User: The target is threonyl-tRNA synthetase (TARS) from Nitrososphaerota.

Target sequence: MIYALLEKFAKQIKNGERPQFPLWLAPAQVRLIPLKDDFLEFTSKLANKLTEQNIRVDIDDRNDTINKRIRDAEKEWISYVLVIGEKEVNSPSLSVRDRATGDVRQLPLEDFVKEIKDATNGKPVSKLNSAILLSQRPQIMV

Starting antibody Fv, numbered sequentially along each chain (H: and L:): VH: EVQLQESGPSLVKPSQTLSLTCSVTGVSVTSDNLNWIRKFPGNKFEYMGYINDYGNLQYNPSLKSRISFTRDTSKNQFYLKLNSVTTEDTATYYCAILTPMIWGAGTTVTVSS VL: DVVMTQSPVSLPVSLGDQASISCRSSQSVEDDLGDNWLHWFLQKPGQSPKLLIYKASNRASGVPDRFSGSGSGTDFTFKISRVEAEDLGVYFCFQWATKVPTFGGGTKLEIK

Here is the predicted structure of the unmutated complex.
């Protein structure tokens, strides 16, 4: 397993592609990033719905800039990043930043869940193995 | 204060292309989704589609073959083109932000030979 | 497309009366998070549409508390507790639960 993944990532880099986790293996499949604390309640409600659907989701609630939080998610190869601002709270659709395509798409929660379920169909289901709030995770000092 | 203002021709001949401009003040054209909505005679509204803050497009399928949206971030403007118009395209055209709901004053376009 | 059926088409009232407007959708406008994506707005002659109620029951900023909305799923009601002259115009319901939002046919609020 590990050797096959390393070779896959190396081939992606050689071909000029962005490296990606297979979605079923990603430690967190979805990261929610609330722009400010006013949106934390909505963000938590959304995270709970995704978790109920066996989707590994976490929340970047840290007191960092939005640009740093997005950059950190890209460094972690997070497959789907959802920034939650005023627009998203007042819209029936989610703004889904898709690592594979580099696009931000608008789709309802039901369609987003279906997309992830279809992509992980027939694969083992596991739970998030870390705190759902990034502010509550151990910091790694470098 | 956020304001939207539509402009363009008031009369267009059948089979021509309708081109409209939405001028945005108070926010950037990239700060929210921008929508076109039209109101026919008789109080019938039709949603036409949006461009999102990243430039991605969604059109009403009923118009997809005839419609296109573009924007110019340097002029802070959002544009509608509707090809091959007929008298059934006679309406008041609005640009709008729907989060929250803010509409322009609308511009009335008559399609007539 | 979701069909929005709005009634009545015309609603004559006396000033100070209560007004009630109905909107029914051909399918549920409730999302998986429990929000009902049904809005009410007013358009007066020669003016831009103005939002009054969003997500079925929430008053928009600056809207007097005599305006209210209720309902869920497919059946929604808009009420004005005491009609004032400034309330005259055409009221619309609007659903945004689907990719192509759709509108009611309007209710003209007018003086008897």
């Amino acid at each position: 397993m590990i050797y096959a993944l390393l070779e896959k990532f190396a081939k992606q880099i050689k071909n000029g592609e962005r490296p990606q986790f297979p979605l079923w293996l990603a430690p967190a499949q979805v990261r929610l990033i609330p722009l400010k604390d006013d949106f934390l309640e909505f963000t938590s409600k959304l995270a709970n719905k995704l978790t109920e659907q066996n989707i590994r989701v976490d929340i970047d609630d840290r007191n960092d800039t939005i640009n740093k939080r997005i950059r950190d998610a890209e460094k972690e190869w997070i497959s789907y990043v959802l920034v939650i601002g005023e627009k998203e709270v007042n819209s029936p659709s989610l703004s889904v930043r898709d690592r594979a395509t580099g696009d931000v798409r608008q789709l309802p929660l039901e369609d987003f869940v279906k997309e992830i379920k279809d992509a992980t169909n027939g694969k083992p289901v596991s739970k998030l193995n870390s705190a759902i709030l990034l502010s509550q995770r151990p910091q790694i000092m470098v | 204060e956020v304001q939207l203002q539509e402009s363009g021709p008031s009369l267009v001949k059948p089979s021509q292309t309708l081109s409209l401009t939405c001028s945005v003040t108070g926010v950037s054209v990239t700060s929210d989704n921008l929508n076109w909505i039209r109101k026919f005679p008789g109080n019938k509204f039709e949603y036409m589609g949006y461009i999102n803050d990243y430039g991605n497009l969604q059109y009403n399928p009923s118009l997809k073959s005839r419609i296109s949206f573009t924007r110019d971030t340097s002029k802070n403007q959002f544009y509608l083109k509707l090809n091959s118009v007929t008298t059934e395209d006679t309406a008041t055209y609005y640009c709008a932000i729907l989060t929250p709901m803010i509409w322009g004053a609308g511009t009335t376009v008559t399609v007539s030979s | 497309d979701v069909v929005m059926t709005q009634s009545p088409v015309s609603l004559p009232v006396s000033l100070g009366d209560q007004a009630s407007i109905s909107c029914r959708s051909s399918q549920s406008v409730e999302d998986d998070l429990g929000d009902n994506w049904l809005h009410w707005f007013l358009q007066k002659p020669g003016q831009s549409p103005k939002l009054l109620i969003y997500k079925a029951s929430n008053r928009a900023s600056g809207v007097p508390d005599r305006f209210s909305g209720s309902g869920s799923g497919t059946d929604f009601t808009f009420k004005i507790s005491r009609v004032e002259a400034e309330d005259l115009g055409v009221y619309f319901c609007f659903q945004w639960a689907t990719k192509v939002p759709t509108f009611g046919g309007g209710t003209k609020l007018e003086i008897k």

Every structure here is computed, and each verdict on binding is a prediction drawn from a modeled interface, not a measurement.

What does H:Tyr54→Asn do? The tyrosine rests against target Val104.

Advisor: Predicted binding is essentially unchanged. Asparagine only grazes Val104, which suggests that the ring's contact contributes little here. The starting design remains the running best.

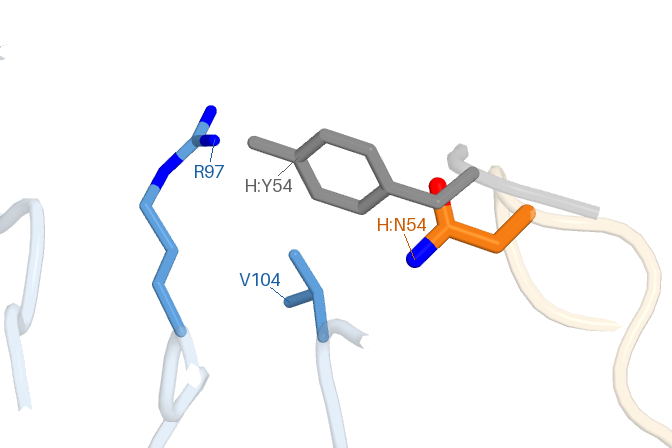
H:Tyr54→Asn near target Arg97 and Val104, with the old side chain gray, the new one orange and target residues blue. These views use one predicted model apiece and draw its polar contacts as dashes; only those that persist from model to model count as bonds in the text.

User: What about L:Leu33→Tyr? The leucine sits against target Phe42, Lys45, Lys49 and Leu109, and its backbone hydrogen-bonds to Lys45.

Advisor: This variant is a far poorer predicted binder, and the model cannot place it reliably. Leucine probably fits a snug hydrophobic site, lined partly by the lysines' carbon chains, that cannot take a longer, rigid ring.

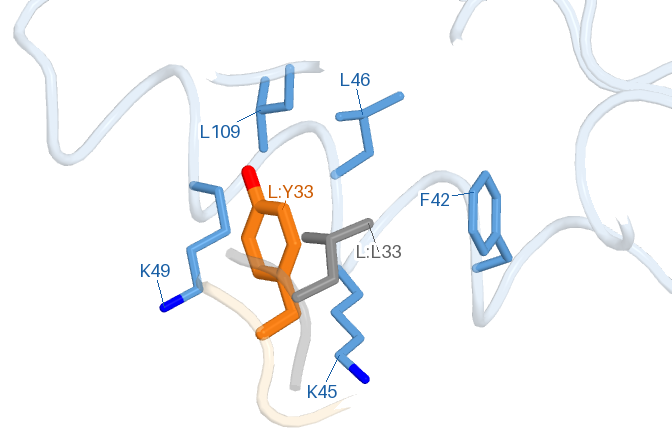
L:Leu33→Tyr laid onto the earlier design's pose, with target Phe42, Lys45, Leu46, Lys49 and Leu109.

User: And H:Asp32→Gln, where the aspartate lies against target Lys87?

Advisor: The model sees about the same binding. Glutamine makes no consistent contact with the target, so this contact with Lys87 seems dispensable.

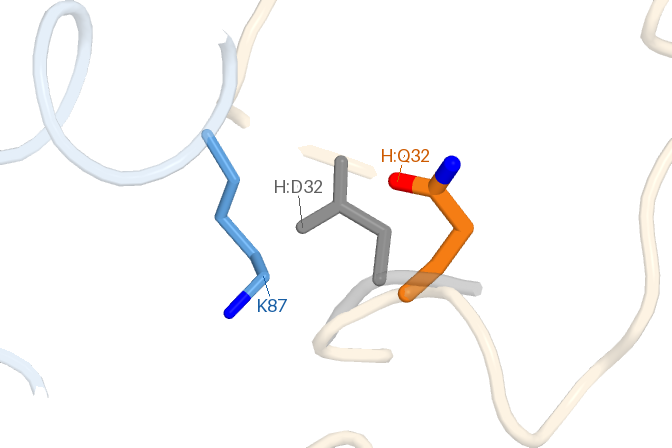
H:Asp32→Gln beside target Lys87.

User: L:Asp32 sits close to target Glu110, which is also negative. What happens with L:Asp32→Leu?

Advisor: The substitution is predicted to improve binding, and the variant becomes the running best. Leucine nestles against target Lys49, Leu109 and Glu110, with a backbone hydrogen bond to Lys49. The likely benefit is trading charge repulsion for nonpolar contact. Elsewhere, H:Tyr50 and H:Asn52 gain hydrogen bonds to the backbone of target Gln106 and Val104, respectively, while L:Lys55 loses its bond to the target's Val89 backbone.

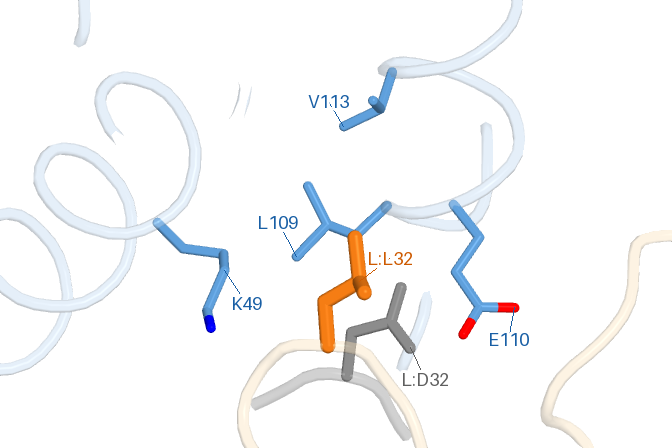
L:Asp32→Leu among target Lys49, Leu109, Glu110 and Val113.

User: Next is H:Asn52→Tyr + L:Asp31→Leu + L:Lys99→Asn. On the target, H:Asn52 bonds to the Val104 backbone and touches Gln106, L:Asp31 grazes Glu110, and L:Lys99 meets Pro108 and Asp111.

Advisor: Together they are predicted to impair binding. The tyrosine hydrogen-bonds to target Glu88 and Ser95 instead of Val104, the leucine contacts Pro92 and Glu110, and the asparagine keeps only Pro108. H:Tyr50 also loses its bond to the Gln106 backbone. Losing these backbone bonds may outweigh the new contacts, but no single substitution can be blamed.

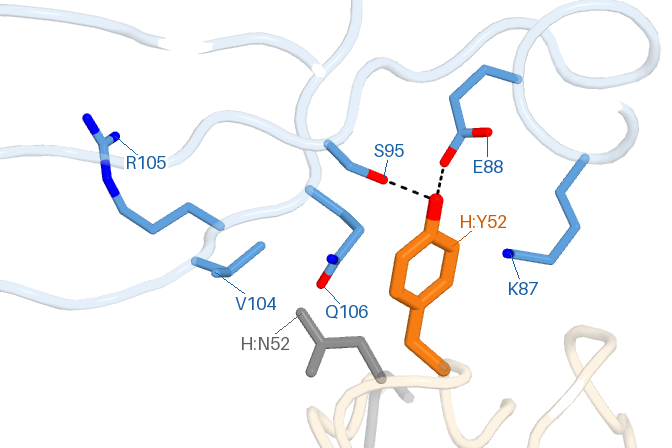
H:Asn52→Tyr with target Lys87, Glu88, Ser95, Val104, Arg105 and Gln106.

User: How does H:Tyr50→Lys + L:Glu30→Val + L:Leu33→Asn fare? H:Tyr50 touches target Gln106 and bonds to its backbone, L:Glu30 skims Glu110, and L:Leu33 occupies the site by Phe42.

Advisor: It is much less likely to bind, by the model, and no dependable binding geometry emerges. Putting polar asparagine in the hydrophobic site is a plausible cause, given the earlier sensitivity of L:Leu33, though the other substitutions may contribute.

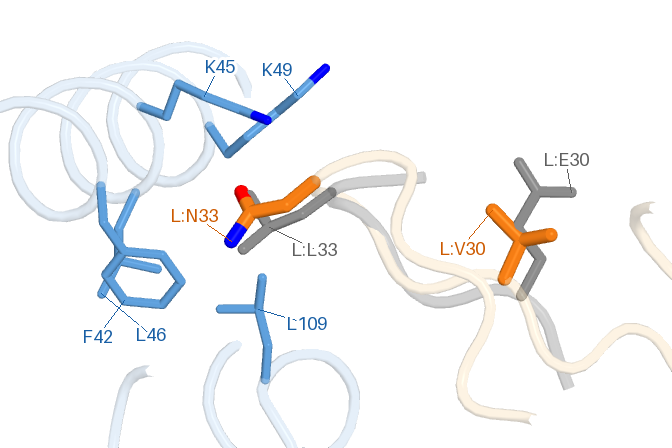
L:Leu33→Asn and L:Glu30→Val, with target Phe42, Lys45, Leu46, Lys49 and Leu109.

User: H:Asn33 hydrogen-bonds to target Lys87 and Gln106. What does H:Asn33→Asp give?

Advisor: Predicted binding stays about level, so the running best stands. The similarly shaped aspartate forms a salt bridge with Lys87 but gives up Gln106, and the two effects may cancel.

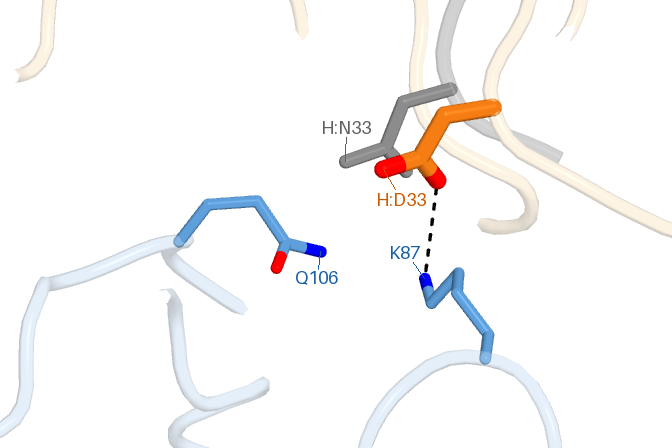
H:Asn33→Asp with target Lys87 and Gln106.

User: And H:Asn33→His, replacing the same link to Lys87 and Gln106?

Advisor: That is a poorer predicted binder. Histidine keeps a hydrogen bond to Gln106 but loses Lys87, and H:Tyr50 loses its bond to the Gln106 backbone. The bulkier ring may fit this polar spot less well.

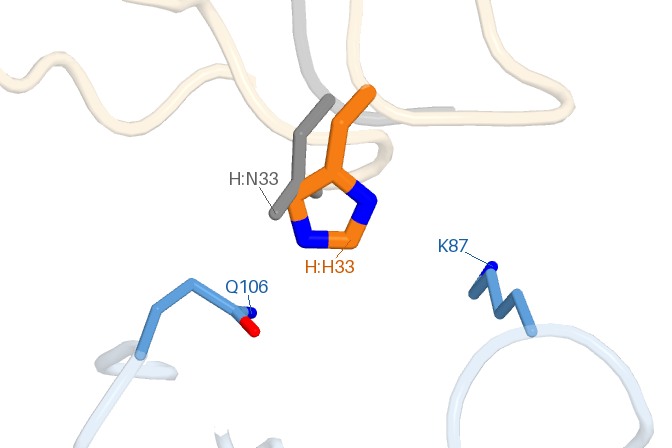
H:Asn33→His with target Lys87 and Gln106.

User: What if that asparagine, with its bonds to both residues, undergoes H:Asn33→Ser?

Advisor: The variant is less likely to bind, by the model. Serine is probably too short, as it holds neither partner. A salt bridge from L:Lys99 to target Asp111 and the restored bond from L:Lys55 to Val89 do not compensate. In this design, the side chains that fare best here are those that engage Lys87.

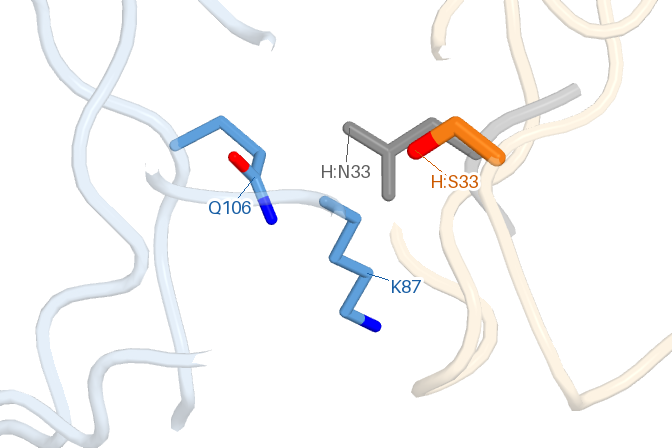
H:Asn33→Ser with target Lys87 and Gln106.

User: L:Trp96 lies against target Ser91 and Pro92. What comes of L:Trp96→Glu?

Advisor: It makes no real difference to predicted binding, and the tryptophan stays. Glutamate still touches Pro92, and H:Thr99 picks up target Asn90. A large aromatic ring appears unnecessary at this position.

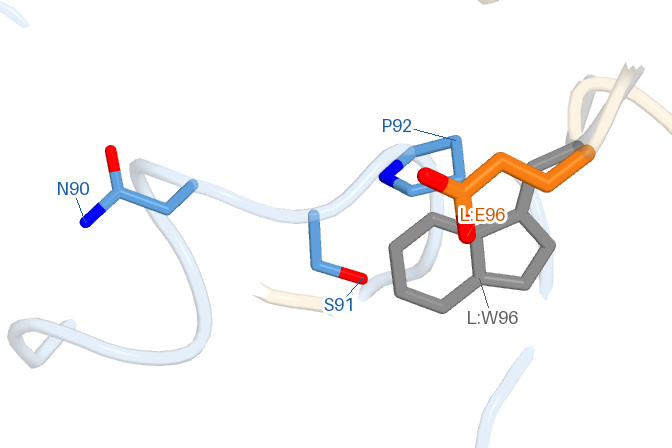
L:Trp96→Glu beside target Asn90, Ser91 and Pro92.

User: And L:Trp37→Ile? This framework tryptophan covers target Asn90, Ser91 and Pro92.

Advisor: It is predicted to impair binding severely, leaving the model unsure how the partners meet. Tryptophan's broad, flat face probably supports this target loop in a way that a small branched side chain cannot.

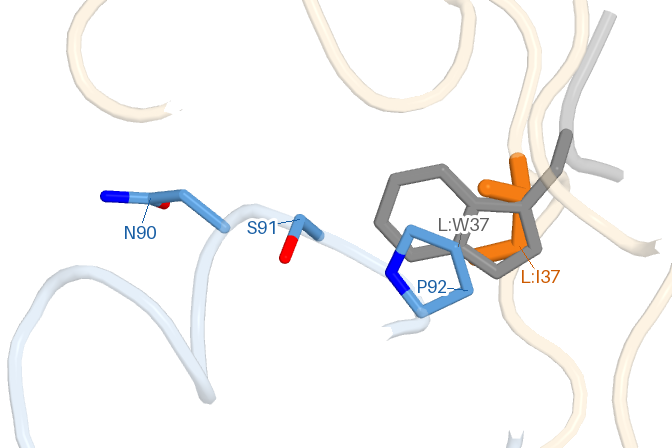
L:Trp37→Ile beside target Asn90, Ser91 and Pro92.

User: What about H:Thr30→Ser + H:Pro100→Lys + H:Met101→Arg? None of the old residues is in steady contact with the target.

Advisor: This variant is a better predicted binder and takes over as the running best. The serine and lysine make no lasting target contact, and the arginine only brushes Asn90. Nearby, H:Thr99 gains target Lys87 and loses Ser91, while L:Lys99 loses Asp111. These contacts do not explain the gain. Altered loop shape or charge could matter, but the credit belongs to the set as a whole.

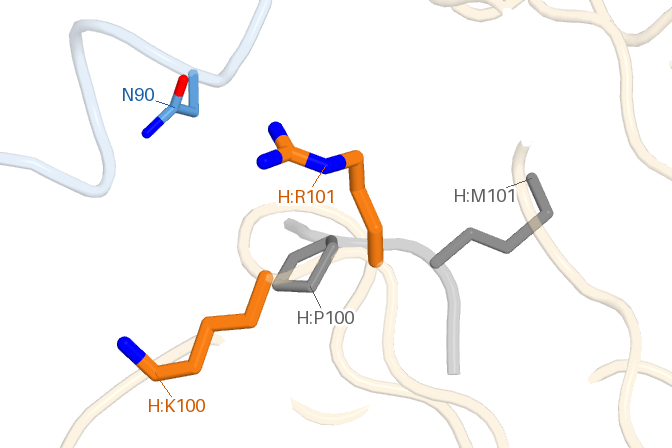
H:Met101→Arg and H:Pro100→Lys, with target Asn90.

User: H:Tyr54 still rests on target Val104. How does H:Tyr54→Ala compare?

Advisor: Predicted binding holds about steady, and the running best is unchanged. Even alanine reaches Val104, and H:Asn33 regains a hydrogen bond to target Gln106. As with asparagine, the ring seems expendable.

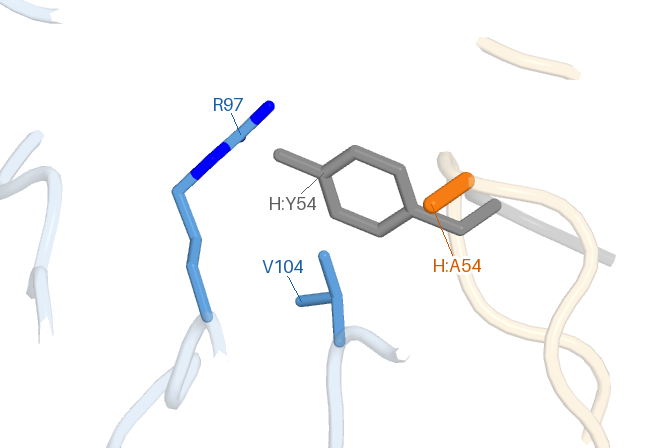
H:Tyr54→Ala near target Arg97 and Val104.

User: What does L:Leu32→Ala do? The leucine contacts target Lys49, Leu109 and Glu110, with backbone hydrogen bonds to Lys49 and Glu110.

Advisor: The result is a poorer predicted binder. Alanine still touches Leu109 and Glu110, but loses Lys49 and the backbone bonds. Since it is uncharged too, leucine's advantage over the original aspartate probably involves filling space as well as removing repulsion.

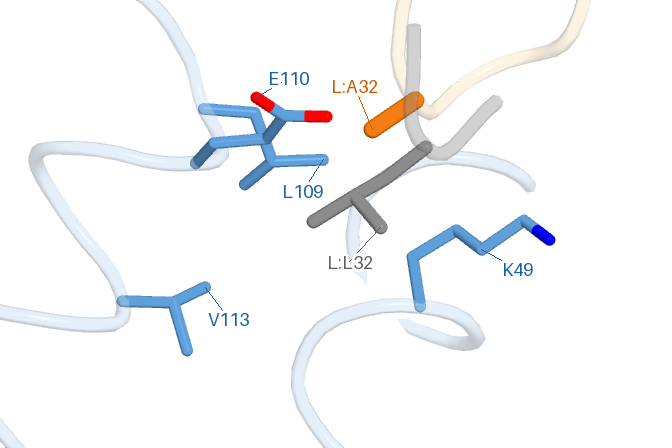
L:Leu32→Ala among target Lys49, Leu109, Glu110 and Val113.

User: L:Lys55 now only skims target Val89. What happens with L:Lys55→Trp?

Advisor: By the model, it is less likely to bind. Tryptophan makes only glancing contact with Val89 and Asn90. That does not clearly account for the drop, though losing a flexible, charged side chain may play a part.

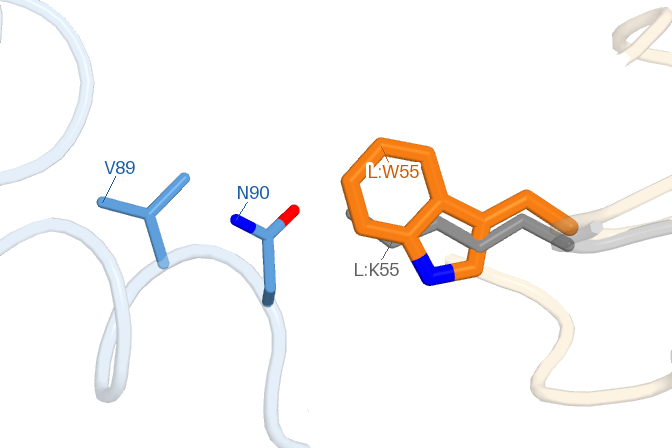
L:Lys55→Trp near target Val89 and Asn90.

User: And L:Trp37→Phe, at the tryptophan over target Asn90, Ser91 and Pro92?

Advisor: This is a much poorer predicted binder. Phenylalanine keeps Ser91 and Pro92 but loses Asn90. Salt bridges appear from H:Lys100 to target Glu86 and from L:Asp35 to target Lys45, along with a backbone bond from H:Thr99 to Asn90, yet they do not rescue it. Taken with isoleucine, this suggests that the site needs tryptophan's full size, and that being hydrophobic or aromatic is not enough.

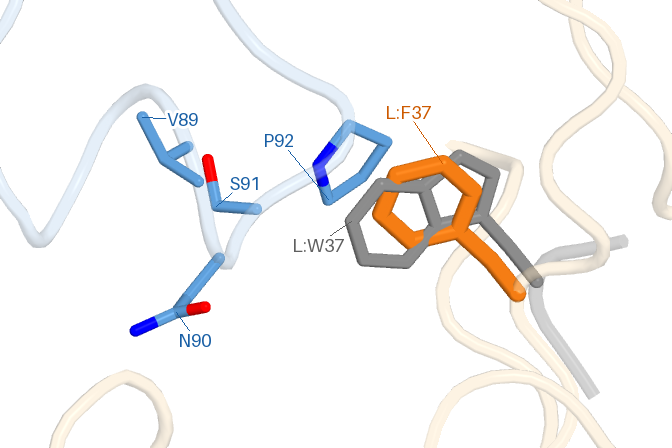
L:Trp37→Phe with target Val89, Asn90, Ser91 and Pro92.

User: H:Asn52 now makes only light contact with target Val104 and Gln106. What about H:Asn52→Asp?

Advisor: It is predicted to improve binding, making this the running best. Aspartate itself just brushes Gln106, but H:Asn33 regains its hydrogen bond to Gln106 and H:Tyr54 forms one with target Arg97. The effect may be indirect, with the neighbors settling into place, or the negative charge may suit a region near target Lys87 and Arg97.

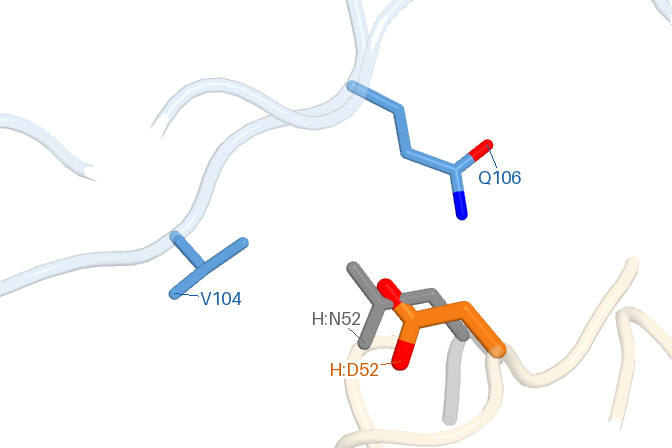
H:Asn52→Asp beside target Val104 and Gln106.

User: Which design is best overall, and what does this target want from a binder?

Advisor: The best carries L:Asp32→Leu + H:Thr30→Ser + H:Pro100→Lys + H:Met101→Arg + H:Asn52→Asp. It is a far better predicted binder than the start, with a confidently modeled interface.

Final sequence: VH: EVQLQESGPSLVKPSQTLSLTCSVTGVSVSSDNLNWIRKFPGNKFEYMGYIDDYGNLQYNPSLKSRISFTRDTSKNQFYLKLNSVTTEDTATYYCAILTKRIWGAGTTVTVSS VL: DVVMTQSPVSLPVSLGDQASISCRSSQSVEDLLGDNWLHWFLQKPGQSPKLLIYKASNRASGVPDRFSGSGSGTDFTFKISRVEAEDLGVYFCFQWATKVPTFGGGTKLEIK

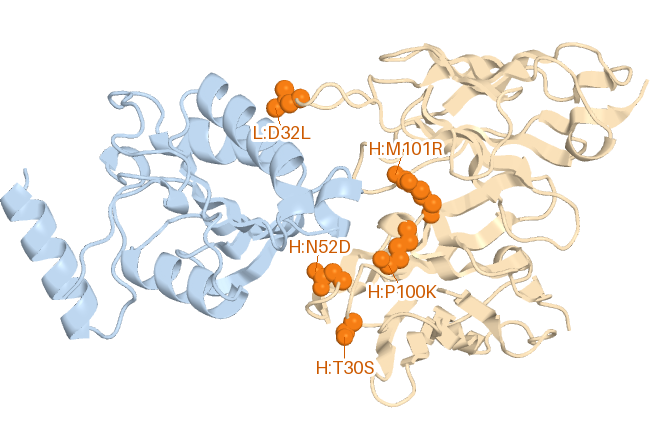
The whole final complex, with the target pale blue, the binder pale orange and side chains that differ from the start as orange spheres.

The predictions favor two anchors: L:Leu33 in the hydrophobic site by target Phe42 and Leu109, and L:Trp37 across the target's Asn90, Ser91 and Pro92. Beside the first, they favor a sizable nonpolar side chain, L:Leu32, against target Leu109 and Glu110.

On the heavy chain, they favor compact polar or acidic side chains around target Lys87 and Gln106: asparagine or aspartate at H:33, and aspartate at H:52. H:Asp53 forms a salt bridge with Lys87 and H:Asn56 bonds to the target's Val104 backbone, though neither is varied here. H:Ser30, H:Lys100 and H:Arg101 are supported only as a group. H:32, H:54 and L:96 tolerate the replacements tried, without predicted gain.

The predictions argue against an acid at L:32 facing Glu110, shrinking L:Leu32 or L:Trp37, a bulky ring at L:33 or L:55, and histidine or serine at H:33. They favor keeping the anchors intact, since new salt bridges elsewhere do not make up for a diminished L:Trp37.